Designing a minibinder against ribonuclease VapC

The target was the bacterial ribonuclease VapC: MGILEAITGTRVYLDTNIFIYAVEGYAEFQALLNELFEAFDNGSLKAITSELTLAEVLVKPLIENNTEVCLIYENAIQNSQLLKVVPINRKILIESARLRTMINLRLPDAIHGATAILNGCETFLTNDKRLEALSGINVLILSNLLSS

The starting minibinder was: MRERSERERERERLREEVEKFFFFFLRMLGRAKNDPDLRPIYERLIELIRTGDLEGLLPLMADLKKLEAVRNR

Structure prediction before any mutation:
Amino acid sequence: MGILEAITGTRVYLDTNIFIYAVEGYAEFQALLNELFEAFDNGSLKAITSELTLAEVLVKPLIENNTEVCLIYENAIQNSQLLKVVPINRKILIESARLRTMINLRLPDAIHGATAILNGCETFLTNDKRLEALSGINVLILSNLLSS
Amino acid sequence: MRERSERERERERLREEVEKFFFFFLRMLGRAKNDPDLRPIYERLIELIRTGDLEGLLPLMADLKKLEAVRNR
């Protein structure tokens, strides 16, 4: 099943790993990301993520003193016509806490989940299987969509 | 004032054109980073981002789109 066929609705939440795979050039995801990102570029899908994503992607290049990759992430993870980057506000934090009473999620995962839910995302794209426990949203595990 | 307004409109139009290829741009950065044949393009992309050069970015993205069409045939 192709990634576009697996996506529900038009609002797609992108977790941290999606950006890492794209920016750092993970060859195994290249074809899948080509198809997905073309749909974002042509407007058939809307991409949403969190300001938390910026904090998560920056850790590795900061440790490695890789200023080029830091620059790329800082410029990529900003609000634009094609990508909505949602700030972490009190409403998201309260929903995150509520999610953690029902699902065994770490706080960062709960913030991503709450952000997606409160912003009307219909699909949650991740490579973290713990997020499959989210209800009311179509959780797609990116590695499960690879050709085998 | 008129001259400034025209320059602001021109830059806004360039930004809108570049933004139409935002996700294409991201995946080309990843490809160019790890492909020796694309290394000079990767380095040029980084410099254009560093300087905020929208006028340089748009033709480079057009060149990358042509390159992708050839390689994906």

Every structure and every verdict on binding here was computed rather than measured.

Round 1. We begin on the binder's first helix, with leucine in place of Phe21, valine in place of Phe23, asparagine in place of Leu29 and glutamate in place of Gly30. Phe23 had nestled among the target's Leu14, Phe37, Phe40, Ala47, Leu82 and Leu83. Leu29 had touched target Ile72, while the other two only grazed the surface. With these changes, predicted binding fell sharply, and the binder could not be placed reliably. Valine probably underfilled that hydrophobic pocket, though any of the four could have contributed.

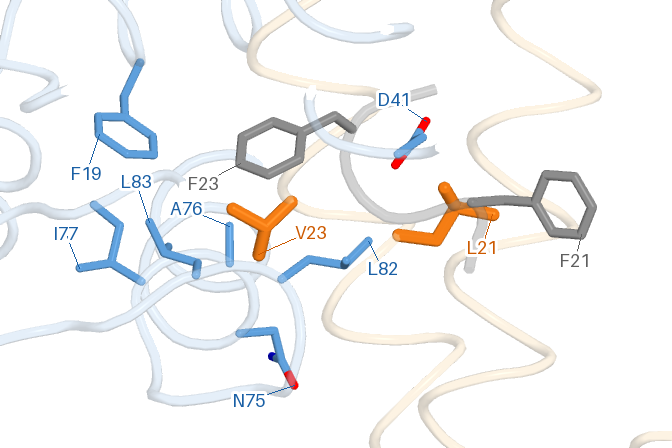
Valine in place of Phe23 and leucine in place of Phe21, overlaid on the earlier pose near target Asp41, Leu82 and Leu83, with old side chains gray, new ones orange and target residues blue. Dashes in these pictures mark polar contacts in a single prediction; the text counts only contacts that most of the models share.

Round 2. Next came methionine in place of Phe22, which had rested on target Ala76 and Leu83, and leucine in place of Phe23, the pocket residue. The expected effect on affinity was severely detrimental, leaving no trustworthy pose. Both replacements were hydrophobic, so at least one site seemed to need a ring's size or shape.

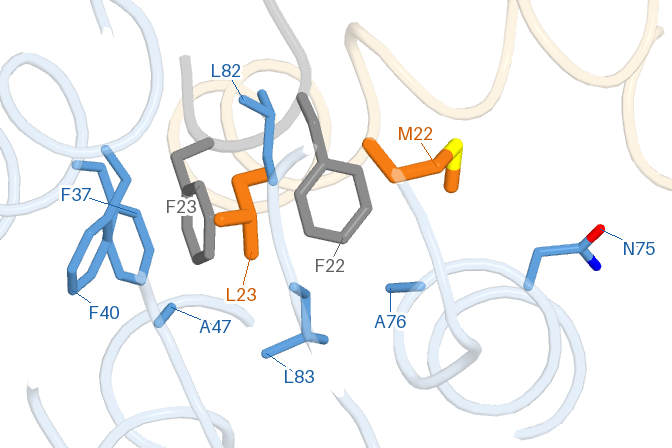
Leucine in place of Phe23 and methionine in place of Phe22, near target Phe37, Phe40, Ala76 and Leu83.

Round 3. This round put leucine in place of Arg27 and valine in place of Arg31. Arg27 had hydrogen-bonded to target Asn34 and leaned on Phe37, and Arg31 had touched target Gln30. Following these changes, the binder was predicted to bind more tightly, and this became the best design so far. Leu27 gave up the hydrogen bond but lay against the target's Ala22, Gln30, Leu33, Asn34 and Phe37, while Val31 still met Gln30. Broader nonpolar coverage plausibly helped.

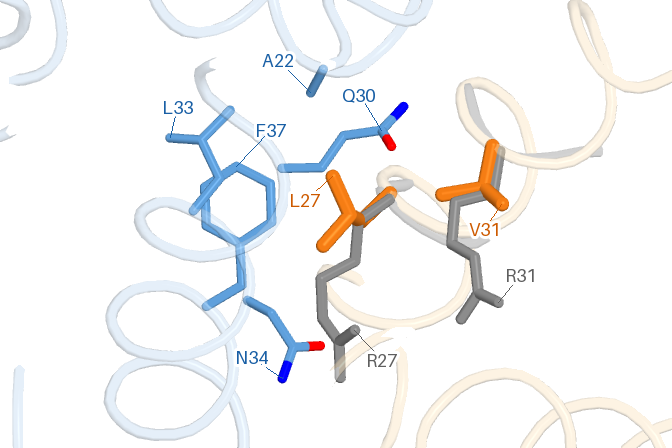
Leucine in place of Arg27 and valine in place of Arg31, beside target Gln30, Leu33, Asn34 and Phe37.

Round 4. Here the binder received phenylalanine in place of Leu29, tyrosine in place of Asn34 and glutamine in place of Tyr42. Leu29 and Tyr42 had both touched target Ile72, and binder Asn34 had hydrogen-bonded to the backbone of target Glu24 and Gly25. With these present, the modelled hold loosened, and the changes were dropped. Phe29 added contact with target Val23, but Tyr34 traded the hydrogen bonds for packing, and Gln42 left Ile72. Either loss might have been responsible.

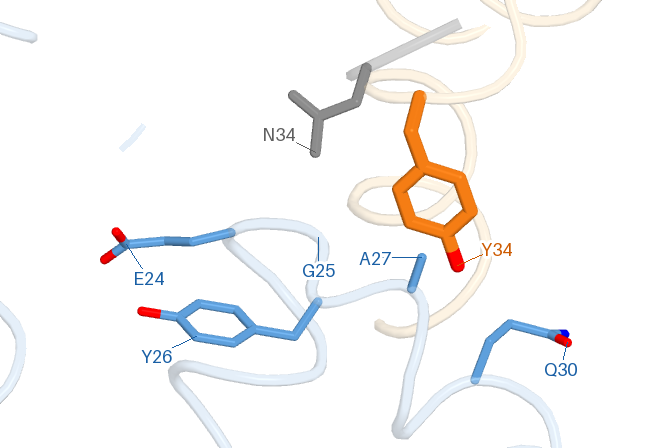
Tyrosine in place of binder Asn34, near target Glu24, Gly25, Ala27 and Gln30.

Round 5. The changes were tyrosine in place of Leu26, glutamine in place of Leu27, phenylalanine in place of Ile46 and arginine in place of binder Glu68. Those residues had touched, respectively, the target's Val23, the patch around Phe37, Glu68 and Ile72, and Asn34. Once they were applied, computed binding dropped steeply, with no dependable placement. Crowding by the new rings was one possible cause.

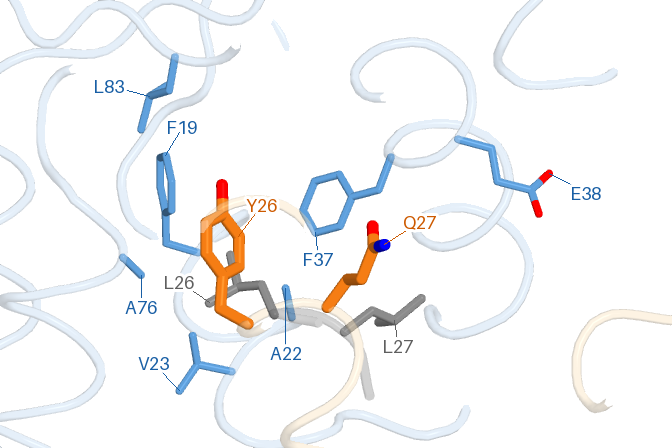
Tyrosine in place of Leu26 and glutamine in place of Leu27, near target Phe19, Val23 and Phe37.

Round 6. Then came asparagine in place of Phe21, phenylalanine in place of Leu27, tryptophan in place of Tyr42 and lysine in place of Glu43. Phe21 had brushed target Asp41, Leu27 had covered the Phe37 patch, Tyr42 had touched Ile72, and Glu43 had no regular partner. The predicted effect on affinity was beneficial, and all four were carried forward. Phe27 kept most of leucine's contacts, Trp42 spanned target Glu68 and Ile72, and binder Lys33 gained a salt bridge to target Glu24. Asn21 and Lys43 touched little. The larger rings may have covered the surface better, although neither was tested alone.

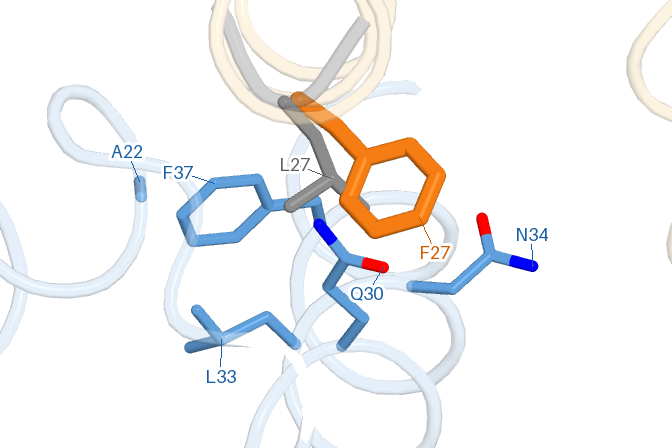
Phenylalanine in place of Leu27, beside target Gln30, Leu33, Asn34 and Phe37.

Round 7. We turn to methionine in place of Leu45, valine in place of Ile46 and lysine in place of Pro59. Only Ile46 had consistently touched the target, at Glu68 and Ile72. Afterward, the binder was expected to bind more tightly, giving a new best design so far. Val46 kept the same partners and the other two stayed off the interface, so their contacts did not explain the gain. Elsewhere, binder Glu19 gained a hydrogen bond to the backbone of target Gln81. Removing a proline may have steadied the third helix.

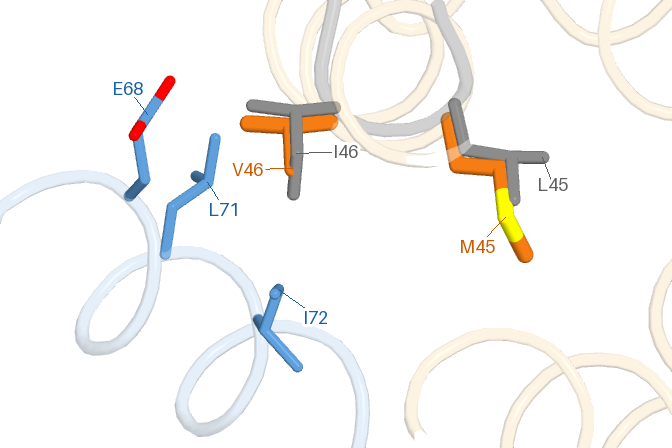
Valine in place of Ile46 and methionine in place of Leu45, near target Glu68, Leu71 and Ile72.

Round 8. This round tried threonine in place of Glu19, arginine in place of Phe24, asparagine in place of Gly30 and leucine in place of Lys33. Glu19 had bonded to target Gln81, the backbones of Phe24 and Gly30 to target Asp41 and Ala22, and Lys33 had lain against target Glu24. With these in, the predicted hold loosened drastically, and no clear pose emerged. Glycine permits a close approach between backbones, so a side chain there may have obstructed it, as it may have in round 1.

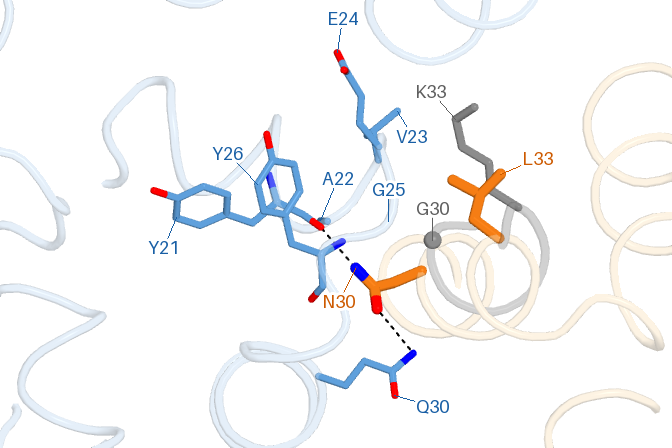
Asparagine in place of Gly30 and leucine in place of Lys33, near target Ala22, Val23 and Glu24.

Round 9. Next were histidine in place of Phe22, from the target's Ala76 and Leu83 site, and arginine in place of Phe27, from its Phe37 patch. With this pair, predicted binding stayed about flat, and the best design so far stood. His22 lost Leu83 but hydrogen-bonded to the backbone of target Ala76, while Arg27 bonded to target Asn34. Polar contacts may have offset the lost packing.

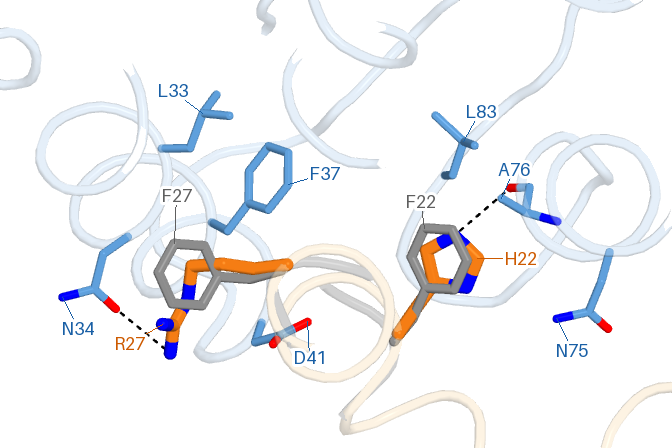
Arginine in place of Phe27 and histidine in place of Phe22, near target Asn34, Phe37, Ala76 and Leu83.

Round 10. The binder took alanine in place of Arg7, which had no steady partner, and tyrosine in place of its Glu68, which by then only skimmed target Asn34. No real effect on affinity was expected, and neither change was kept. Tyr68 packed against and hydrogen-bonded to that asparagine, so an extra contact evidently did not guarantee a gain.

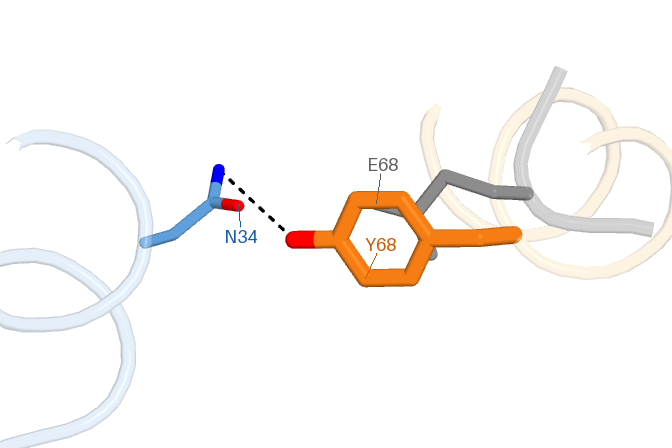
Tyrosine in place of binder Glu68, beside target Asn34.

Round 11. Now came leucine in place of Ala32 and valine in place of Ile41, both off the interface. Following this, the binder was predicted to bind about as tightly as the best design so far, which stayed. Neither new residue engaged the target, and nearby contacts shifted only a little.

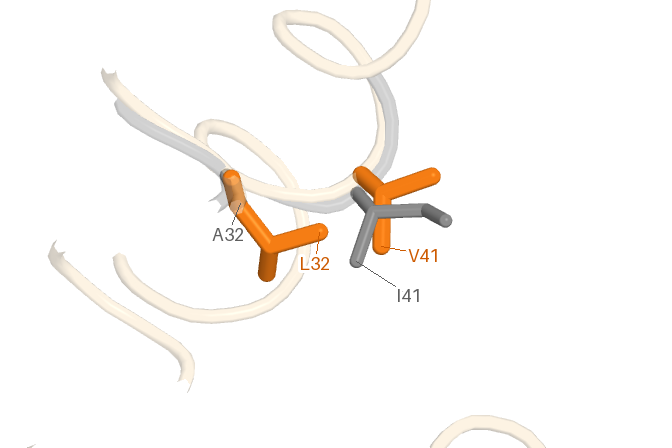
Leucine in place of Ala32 and valine in place of Ile41, with no target residue close enough to draw.

Round 12. Toward the binder's tail, we had alanine in place of Asp63 and of Leu67, and glutamine in place of Arg73. None had made lasting contact with the target. With these present, the modelled hold was essentially unchanged, and they were set aside. The replacements also stayed clear, which probably explained the indifference.

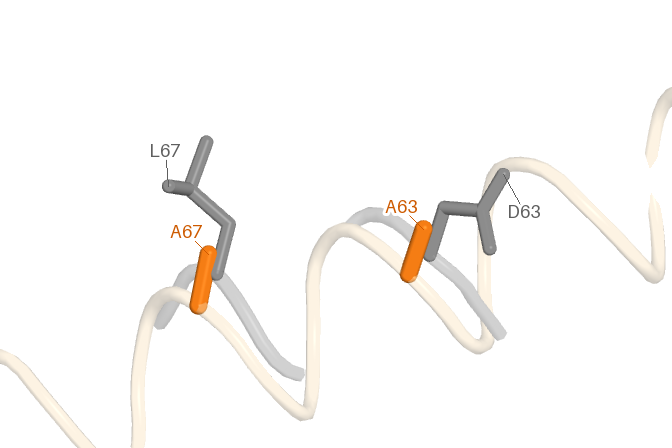
Alanine in place of Asp63 and of Leu67, with no target residue within drawing range.

Round 13. The changes were tyrosine in place of Lys20, arginine in place of Phe22 and arginine in place of Lys43. Lys20 had grazed target Asp41, Gln81 and Leu82, Phe22 had covered Ala76 and Leu83, and Lys43 by then formed a salt bridge with target Glu68. When these were applied, predicted binding went far down, and they were discarded. Tyr20 gained contacts, but Arg22 shifted to target Asn75, Arg43 lost the bridge, and binder Phe23 lost target Leu14. A charged group at position 22 may have unsettled the neighboring pocket.

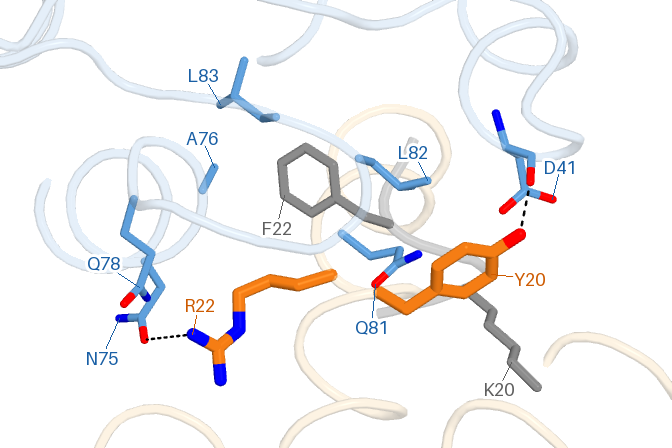
Arginine in place of Phe22 and tyrosine in place of Lys20, near target Asn75, Ala76, Gln81 and Leu82.

Round 14. Here we had glutamine in place of Glu19, aspartate in place of Phe23 and arginine in place of binder Asn34. Phe23 had filled the pocket, and the other two had hydrogen-bonded to the target's backbone. The computed effect on affinity was strongly detrimental, with no credible binding position. Burying a charge among hydrophobic side chains is costly, making Asp23 the likeliest cause.

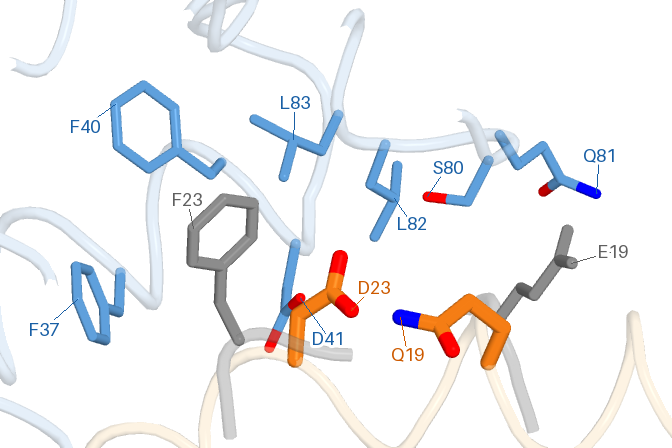
Aspartate in place of Phe23 and glutamine in place of Glu19, overlaid on the earlier pose near target Phe37, Phe40, Gln81 and Leu83.

Round 15. This round paired arginine in place of Phe27, on the target's Phe37 patch, with arginine in place of Trp42, on its Glu68 and Ile72. Afterward, the binder was expected to bind less tightly, so the pair was dropped. Arg27 behaved as in round 9. Arg42 left its partners for the backbone of target Val23, and Lys43 lost its salt bridge. Since Arg27 had been tolerated before, albeit alongside His22, suspicion fell on losing the tryptophan.

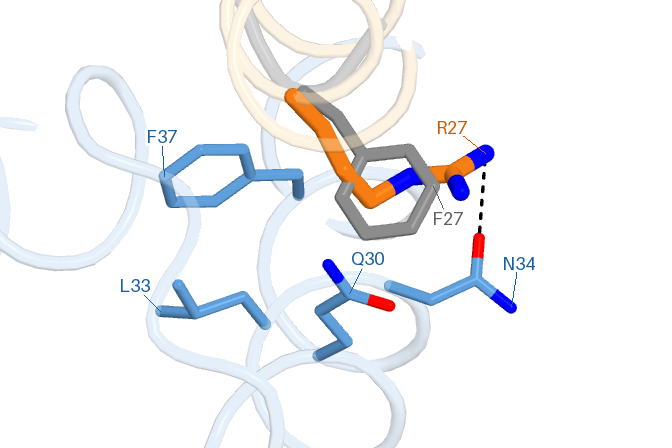
Arginine in place of Phe27, beside target Gln30, Leu33, Asn34 and Phe37.

Round 16. We come to histidine in place of Asn21, which had just brushed target Asp41, and alanine in place of Leu67, off the interface. With both present, the predicted hold stayed about level, and neither was adopted. His21 likewise only brushed Asp41, suggesting a permissive edge position.

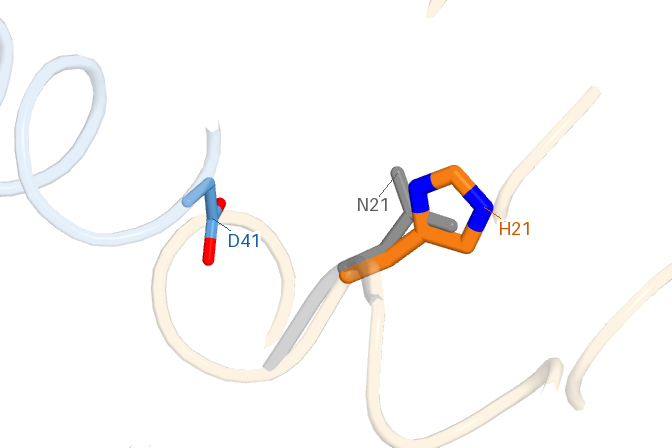
Histidine in place of Asn21, near target Asp41.

The best design overall came from round 7 and carried the changes of rounds 3, 6 and 7. It was predicted to bind far better than the start, with a confidently modelled interface.

Its sequence was: MRERSERERERERLREEVEKNFFFFLFMLGVAKNDPDLRPIWKRMVELIRTGDLEGLLKLMADLKKLEAVRNR

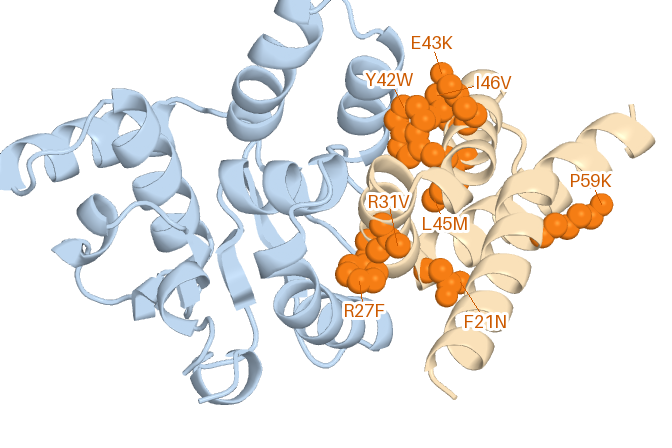
The whole final complex, with the target pale blue, the binder pale orange and side chains that differ from the start shown as orange spheres.

So what did this target want? The predictions favored phenylalanine at binder position 23, in the pocket around target Phe37, Phe40 and Leu83, with a ring at 22 over Ala76. Position 27 suited leucine or phenylalanine, although arginine could be tolerated. They also favored a large aromatic at 42 and aliphatic residues at 29 and 46 against target Ile72, glycine at 30 for a close approach, and asparagine at 34 for hydrogen bonds to the target's backbone. Glu19 and Lys43 supplied polar contacts at the edges.

The predictions argued against smaller or charged residues at 23, arginine at 22, side chains at 30 and loss of the ring at 42. Because changes always came in groups, each of these preferences remained an inference.